# Fitting an antibody to an iron-sulfur protein

A glutamate sits on a target loop where an antibody's two chains meet, with a lysine, a serine and an aspartate of the antibody gathered around it. The target is a 2Fe-2S iron-sulfur cluster binding domain-containing protein from a Gammaproteobacteria bacterium, and the binder is an Fv with a heavy chain (HC) and a light chain (LC).

Target sequence: MAETIHHVTVLPSGESFACTAQQSVLAAAHEANILISYSCRSGQCGSCMGKLLLGEIQYPAGLPDAISTAQAEAGYVLFCSAFATSDLTIELIEPEFAQD

Starting design: VH: EVQLVESGGGVVQPGRSLRLSCAASGFDLEFEDMHWVRQAPGKGPEWVAVIFTHISYAHSADSVKGRFTISRDNSFNTLYLQMNSLGPEDTAVYYCARLSAGYIRGKLSRAFAFWGQGTLVTVSS VL: QSVLTQPPSVSGAPGQRVTISCTGSSSNIGGGYSVHWYQQLPGRAPKLLIFDNNQRPSGVPDRFSGSKSGTSASLAITGLQTEDEAYYYCQSVDPSLFAWVFGGGTKVTVL

Folding the sequences together gives this model.
């Protein structure tokens, strides 16, 4: 059975990579030699945070500790925990949280 | 409470320019992606432009690319749409809009939950 | 032309069921992108009615429901009431256009 493969585009560079439903966005990027920052790989530290410009993701283990509901609603994503449910367009940013 | 109030619409001749404003209250515009969506009389909505948070990256629909520019002034919590080289096809009610998310069973999905009441732009000779 | 295709109108008597189709393509709905629905009363801005294919925001009656399959989506209104007379729009995302895309709208008429 063929797995659904999503195409992830990183802006502004325009680089892209394949991401399956069984791997996080971070893992897929690293397999494609595209560097996304990380530290803990568990969603605890926020180092893998970026911005979802287009598309949809899910967190199979629930919203990670390092991202608030408000940040998630504003389109911030922890790529170490996020799985694509569609093709994505993303932006990589320094780990920084939105102010309330 | 979130409020979005558009202004600056009016009747203009083809080829002219107009700048729309959207005053936001109840949230800091700096931390939200903001959109312009227009609706011609008797038609469905058409997405026009987005300005993303963080780096102020902006993107416009192909139909207005090169003519319309979205921008914002976080000091006044105000979103703008600069519209140049206007034609009759640009006649519409212009809304500013904000996405909001539902987080259900681990899935994040964003839809246009907040709309202003709109401002009418009429381009006629 | 709207990127998503909807019938221009549907009608039903009070208490009946009506459905509104929304047809896209593999580059939008068929690519796994959620469909959202908006209700627009005359002279008003659109109001979010259904998000993420089938989720109702707080305050939306359960007679409104949505579904998605393949490249298409459907909004159903059961127990049709006179206040349901409005325009209804579907919306999704199309990354090939780098755009948020809408249907042309469907007028629901209550007979």
């Amino acid at each position: 059975m063929a797995e659904t493969i999503h195409h992830v585009t990183v802006l502004p560079s325009g680089e892209s990579f394949a991401c399956t439903a069984q791997q996080s966005v971070l893992a897929a990027a690293h397999e494609a030699n595209i560097l996304i920052s990380y530290s803990c790989r568990s969603g605890q530290c926020g180092s893998c945070m970026g911005k979802l410009l287009l598309g949809e993701i899910q967190y199979p283990a629930g919203l990670p500790d390092a991202i608030s509901t408000a940040q998630a609603e504003a389109g911030y994503v922890l790529f170490c925990s996020a799985f694509a449910t569609s093709d994505l367009t993303i932006e990589l940013i320094e780990p920084e949280f939105a102010q309330d | 409470e979130v409020q979005l109030v558009e202004s600056g619409g009016g009747v203009v001749q083809p080829g002219r320019s107009l700048r729309l404003s959207c005053a936001a209250s109840g949230f800091d515009l700096e931390f939200e992606d903001m959109h312009w969506v227009r609706q011609a009389p008797g038609k469905g909505p058409e997405w026009v432009a987005v300005i993303f948070t963080h780096i102020s990256y902006a993107h416009s629909a192909d139909s207005v690319k090169g003519r319309f520019t979205i921008s914002r002034d976080n000091s006044f919590n105000t979103l703008y749409l600069q519209m140049n080289s206007l034609g009759p096809e640009d006649t519409a009610v212009y809304y500013c809009a904000r996405l909001s998310a539902g987080y259900i069973r681990g899935k994040l999905s964003r839809a246009f939950a907040f709309w202003g009441q709109g401002t009418l732009v009429t381009v006629s000779s | 032309q709207s990127v998503l295709t909807q019938p221009p109108s549907v009608s039903g008597a009070p208490g009946q069921r009506v459905t509104i189709s929304c047809t896209g393509s593999s580059s939008n709905i068929g690519g796994g992108y959620s469909v959202h629905w908006y209700q627009q009363l005359p002279g008003r801005a659109p109001k979010l009615l259904i998000f993420d294919n089938n989720q109702r925001p707080s305050g939306v009656p359960d007679r409104f429901s949505g579904s998605k399959s393949g490249t298409s989506a459907s909004l159903a209104i059961t127990g049709l009431q006179t206040e349901d007379e409005a325009y209804y729009y579907c919306q999704s995302v199309d990354p090939s256009l780098f755009a948020w895309v809408f249907g042309g709208g469907t007028k629901v008429t209550v007979l």

Numbering runs sequentially along each chain, with no antibody scheme applied. Every structure and outcome here is a computed view of the interface, not a laboratory measurement.

That glutamate is target Glu56. It forms a salt bridge with HC Lys107, hydrogen-bonds with LC Ser34 and lies near LC Asp52. Next door, the antibody's CDR-H3 loop pairs its backbone with target Ile57 and Tyr59. Each variant is built on, and compared with, the best design so far: the incumbent.

## Around CDR-H3 and CDR-H2

The first variant combines LC Asp52 to Gly with LC Phe98 to Leu, and computed binding stays level. Gly52 removes the like charge near target Glu56, while Leu98, in CDR-L3, keeps target Leu54 but loses Leu11. The effects may cancel, or both may be small. The starting design remains the incumbent.

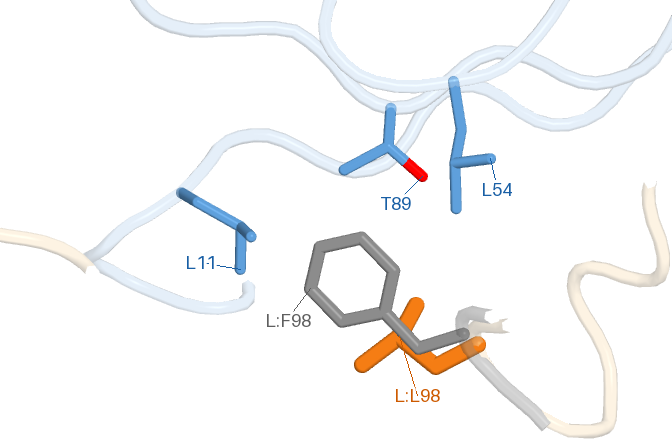
LC Phe98 to Leu, with the old side chain in gray, the new one in orange, and target Leu11, Leu54 and Thr89 in blue. These views use one predicted model apiece and draw its polar contacts as dashes; the discussion ignores those that don't recur across predictions.

With HC Leu108 to Pro and HC Ser109 to Asn, the modelled interface deteriorates sharply. Leu108 rests against target Ala72 and shares a backbone hydrogen bond with Ile57, whereas HC Ser109 only grazes target Glu56. The variant cannot be placed reliably. Proline, which has no backbone NH, plausibly disrupts the pairing.

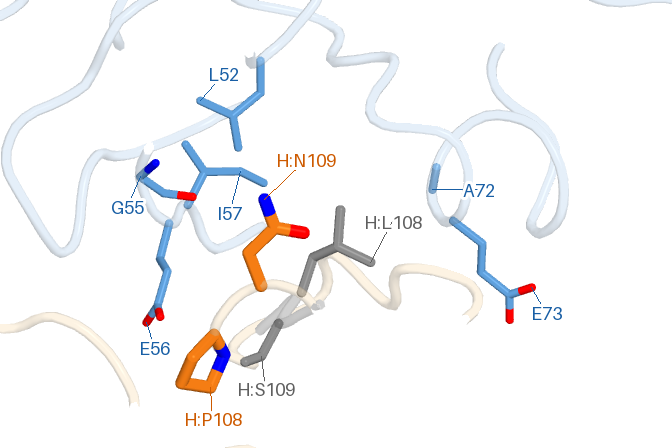
HC Leu108 to Pro and Ser109 to Asn, overlaid on the earlier pose beside target Glu56, Ile57 and Ala72.

HC Tyr57 to Phe leaves predicted affinity about the same. Without its hydroxyl, this CDR-H2 ring leaves target Leu11 and merely brushes Leu53, suggesting that the original contact contributes little.

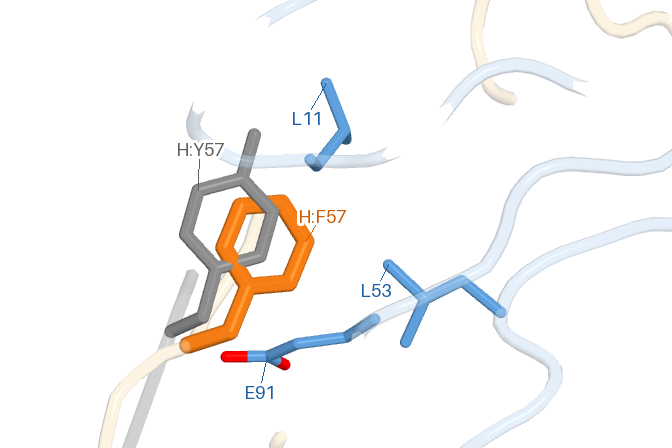
HC Tyr57 to Phe near target Leu11, Leu53 and Glu91.

Pairing HC Leu108 to Arg with LC Asp52 to His gives a far poorer predicted binder. No dependable arrangement emerges, so the new contacts are unknown. A charge in place of the leucine against target Ala72 may be costly, although the histidine replacing the acid near target Glu56 could share the blame.

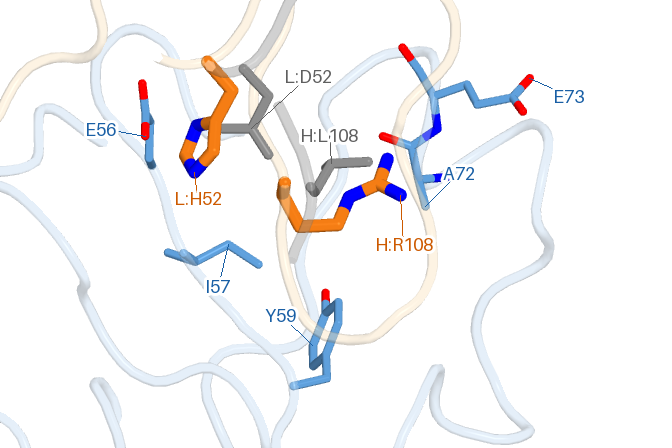
HC Leu108 to Arg and LC Asp52 to His, with target Glu56, Ile57, Tyr59 and Ala72.

HC Thr53 to Tyr plus LC Ser34 to Ile sends computed binding steeply down. Both original residues are small hydrogen-bonders: the threonine engages target Lys51 and Tyr76, and the serine engages target Glu56. Bulkier replacements could spoil either site, but the variant's position is too uncertain to say which.

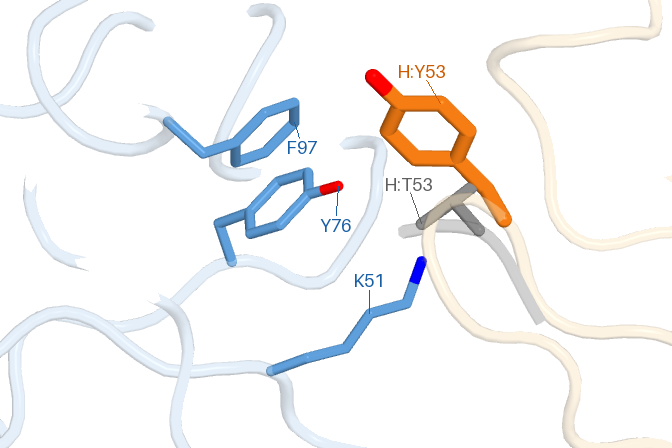
HC Thr53 to Tyr beside target Lys51, Tyr76 and Phe97.

Together, HC Gly106 to Gln and HC Lys107 to Pro are expected to reduce affinity. In the incumbent, the glycine pairs with the backbone of target Tyr59, and the lysine bridges to target Glu56. The new complex is uncertain, but proline cannot supply that charge and may also distort the loop.

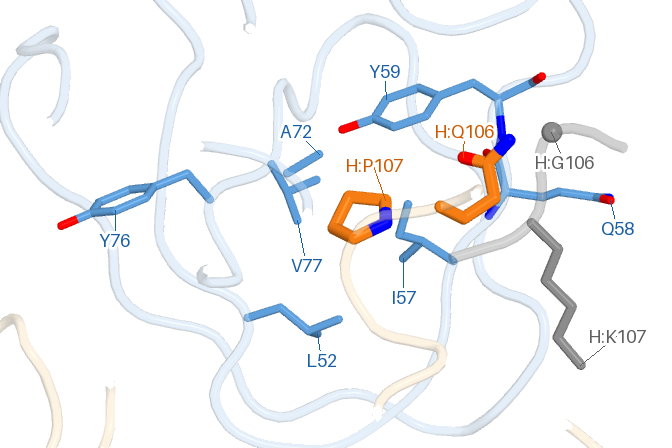
HC Gly106 to Gln and Lys107 to Pro, overlaid on the earlier pose near target Ile57, Gln58 and Tyr59.

## The rim and the base of CDR-H3

With LC Gly31 to Ala and LC Pro95 to Phe, the modelled interface improves. Ala31, in CDR-L1, adds target His6 to the glycine's faint contacts with Ser86 and Asp87. Phe95, in CDR-L3, skims target Asp87 as well as Leu54. Elsewhere, HC Arg110 loses its hydrogen bond to the backbone of target Leu52. These contacts do not readily explain the gain. Both swaps carry forward in the new incumbent.

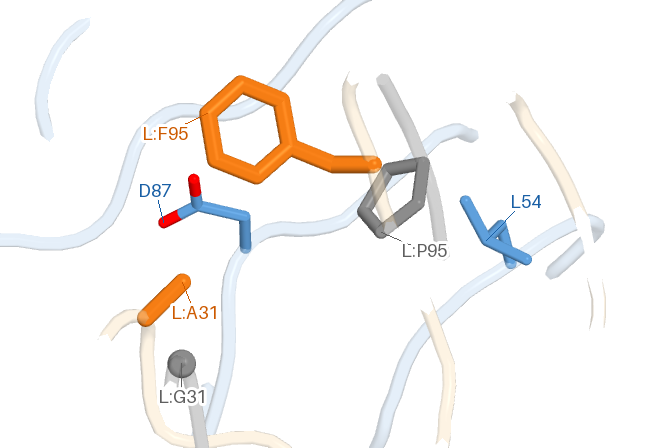
LC Gly31 to Ala and Pro95 to Phe, with target Leu54 and Asp87.

HC Arg110 to Ser makes a much poorer predicted binder. The arginine now only lightly touches target Leu52, Gly55 and Gly75, and the serine just reaches Glu56. So little lost contact cannot account for the drop. Perhaps arginine supports the shape of CDR-H3, or its charge suits this acidic neighbourhood.

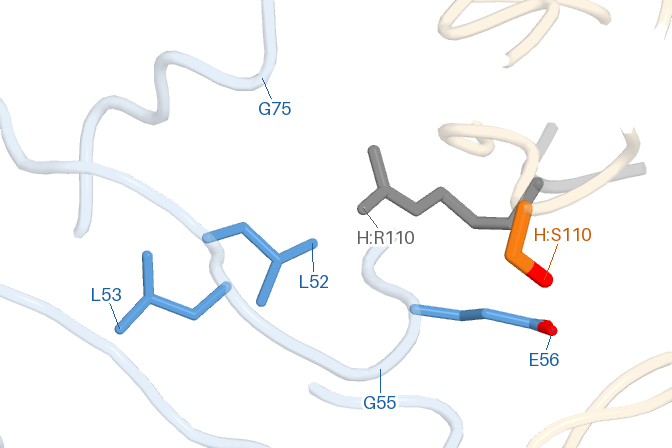
HC Arg110 to Ser among target Leu52, Gly55, Glu56 and Gly75.

After HC Phe31 to Tyr, computed binding holds steady. Either ring at this CDR-H1 position only grazes target Ala74, and the added hydroxyl finds no target partner. The incumbent stays.

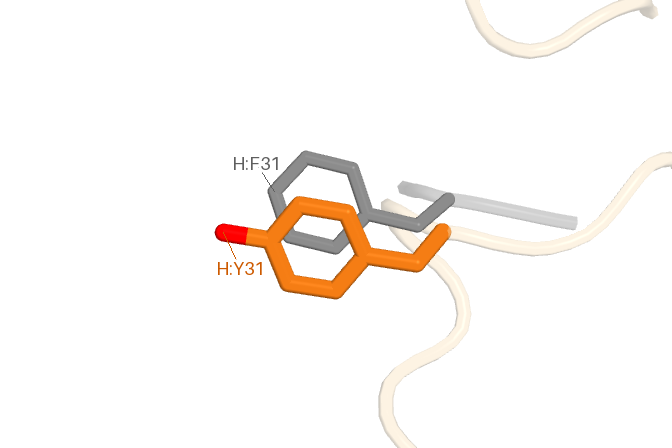
HC Phe31 to Tyr, with no target residue near enough to draw.

HC Gly102 to Val with LC Phe95 to Ile yields a comparable predicted binder. The valine gives up a faint contact with target Glu73. The isoleucine settles against target Asp87 while LC Tyr33 stops packing there, which looks like an even exchange. Extra heavy-chain packing on target Ala74, Glu91 and Ile93 brings no net benefit, and neither swap is kept.

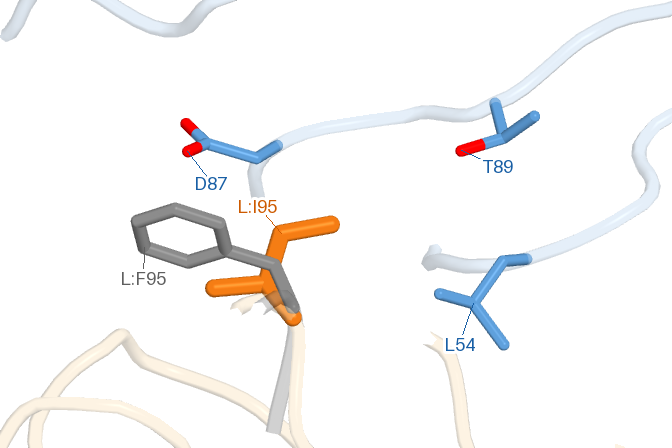
LC Phe95 to Ile beside target Leu54, Asp87 and Thr89.

The combination of HC Arg110 to Asn and LC Gly32 to Ser is expected to reduce affinity greatly. The asparagine sits loosely by target Gly55 and Glu56, and HC Lys107 stops packing against that glutamate. The serine, like the glycine before it, only skims target Thr85 and Ser86, now along with His6. Since replacing the arginine alone is already costly, its loss is the likelier cause.

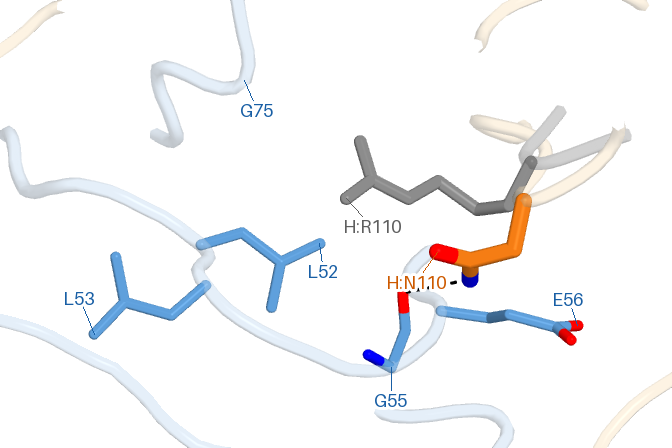
HC Arg110 to Asn with target Leu52, Gly55, Glu56 and Gly75.

## The Glu56 loop and its surroundings

LC Ser34 to Thr and LC Phe95 to His leave the modelled interface about as good as before. Threonine retains a hydroxyl and the hydrogen bonding to target Glu56, and it packs against that residue as HC Lys107 ceases to. Histidine touches target Leu54 and Asp87 as lightly as phenylalanine does. The incumbent is retained.

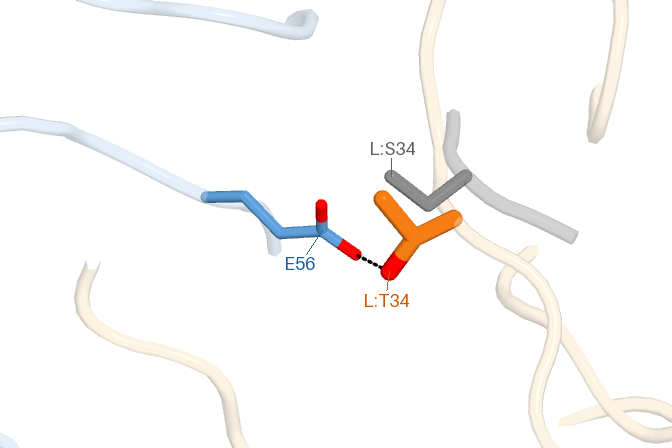
LC Ser34 to Thr next to target Glu56.

HC Tyr57 to Ile makes no appreciable difference to computed binding. In this incumbent, the tyrosine packs against target Glu91 and hydrogen-bonds to it. Isoleucine hardly reaches that far, but HC Ile55 takes up packing there, possibly compensating. Position 57 again appears tolerant.

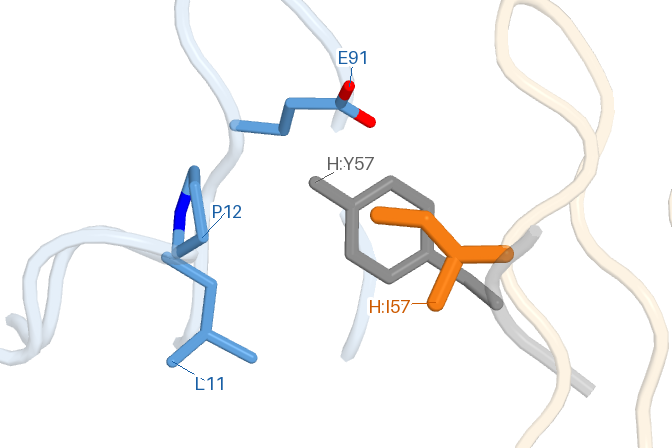
HC Tyr57 to Ile near target Leu11, Pro12 and Glu91.

With LC Ser34 to Leu, computed binding goes down sharply. Leucine lies against target Glu56, but the serine's hydrogen bonds vanish, and so does the salt bridge from HC Lys107. The likely problem is a carboxylate covered by hydrocarbon and deprived of polar partners. That reading also fits the threonine and isoleucine variants at this position.

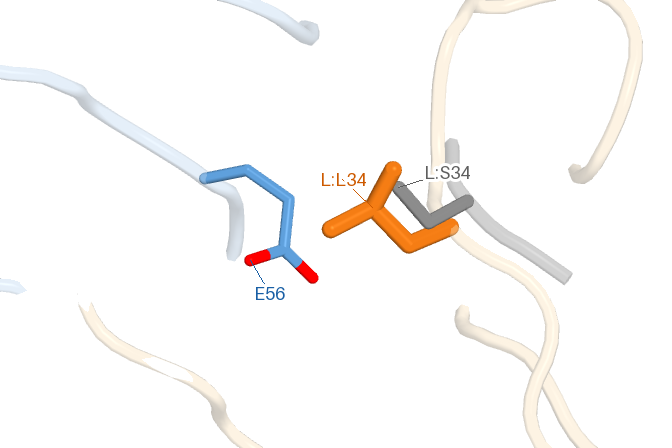
LC Ser34 to Leu next to target Glu56.

HC Phe31 to Ile alongside HC Leu108 to Lys makes the modelled interface deteriorate markedly. Position 31 stays in glancing contact with target Ala74. Lys108 loses the leucine's packing on target Ala72 and only brushes Ile57, while neighbouring HC Lys107 loses its salt bridge. As with arginine, positive charge seems ill suited to position 108, though neither variant isolates it.

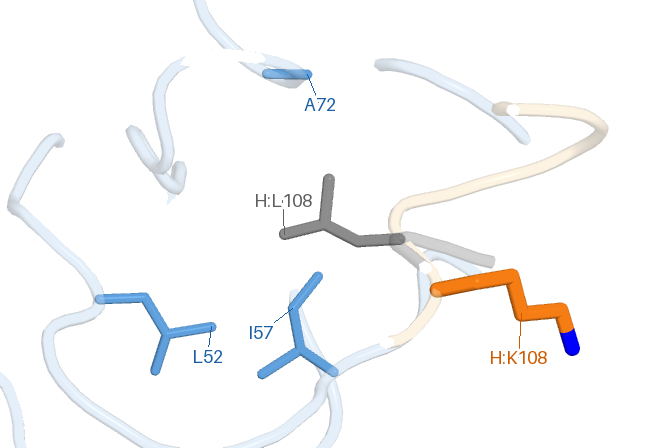
HC Leu108 to Lys among target Leu52, Ile57 and Ala72.

LC Tyr33 to Met produces a far better predicted binder. Methionine keeps the packing on target Gly55 and Ser86 and adds Glu56, while giving up the tyrosine's contacts with Asp87. LC Ala31 now packs against that aspartate and pairs with its backbone, and LC Phe95 settles onto target Leu54. A slimmer, flexible side chain may let the light-chain loops seat more closely. This variant becomes the incumbent.

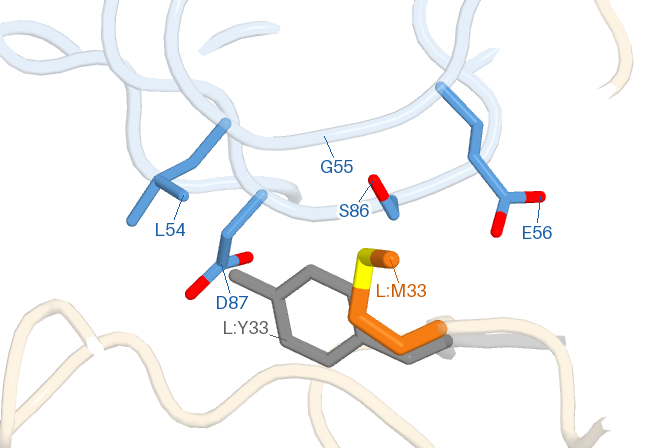
LC Tyr33 to Met with target Gly55, Glu56, Ser86 and Asp87.

HC Gly106 to Asn with HC Leu108 to Tyr is expected to enhance affinity. Asn106 preserves the backbone pairing with target Tyr59, packs against it and hydrogen-bonds to the backbone of target Pro60. Tyr108 keeps target Ala72, trades Glu73 for Tyr59 and restores the backbone bond to Ile57. Nearby, HC Ser109 gains a hydrogen bond to target Glu56, although HC Tyr103 loses its packing on target Tyr59 and Leu63. An uncharged ring and a small amide plausibly fit this stretch more fully, but their contributions cannot be separated. Both are kept.

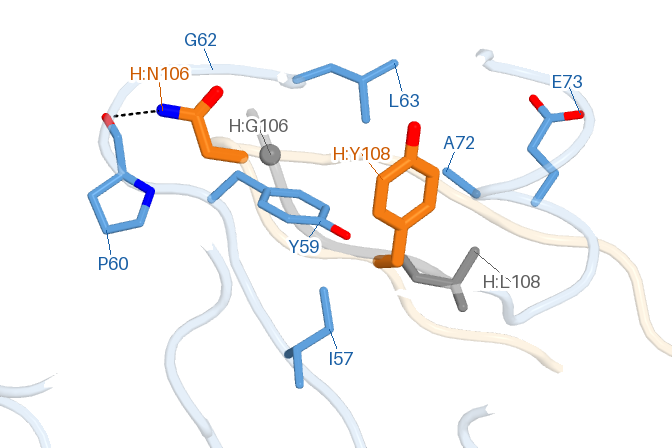
HC Gly106 to Asn and Leu108 to Tyr, with target Ile57, Tyr59, Pro60 and Ala72.

## The whole interface

That last variant is the best overall, a far better predicted binder than the start, with a confidently modelled interface. It carries LC Gly31 to Ala, Tyr33 to Met and Pro95 to Phe, together with HC Gly106 to Asn and Leu108 to Tyr.

Final design: VH: EVQLVESGGGVVQPGRSLRLSCAASGFDLEFEDMHWVRQAPGKGPEWVAVIFTHISYAHSADSVKGRFTISRDNSFNTLYLQMNSLGPEDTAVYYCARLSAGYIRNKYSRAFAFWGQGTLVTVSS VL: QSVLTQPPSVSGAPGQRVTISCTGSSSNIGAGMSVHWYQQLPGRAPKLLIFDNNQRPSGVPDRFSGSKSGTSASLAITGLQTEDEAYYYCQSVDFSLFAWVFGGGTKVTVL

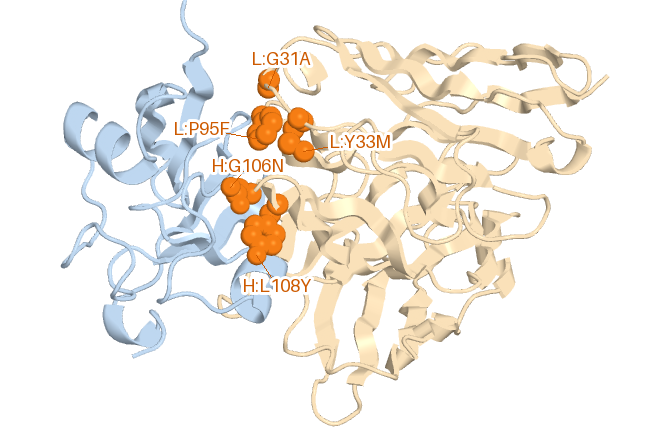
The final complex, with the target in pale blue, the binder in pale orange and side chains that differ from the start as orange spheres.

The predictions favor polar company for target Glu56: a small hydroxyl side chain at LC 34 and a positive charge at HC 107. They also favor CDR-H3 backbone pairing with target Ile57 and Tyr59, with Asn at HC 106 accompanying an uncharged aromatic at HC 108. Arginine is preferred at HC 110 despite its sparse contacts.

On the light chain, flexible Met at position 33 is favored over Tyr, in a design where Ala31 meets target Asp87 and hydrophobic residues at LC 93, 95, 98 and 100 surround target Leu54. On the heavy side, acidic HC Asp33 and small, polar HC Thr53 hold target Lys51 in both the starting and final models. HC 31, HC 57 and LC 95 appear more forgiving.

The swaps to avoid, by these predictions, are bulky hydrophobics at LC 34 and short polar replacements for HC Arg110. Proline at HC 107 or 108, positive charge at HC 108 and a large ring at HC 53 also look unfavorable, though that evidence comes only from paired swaps.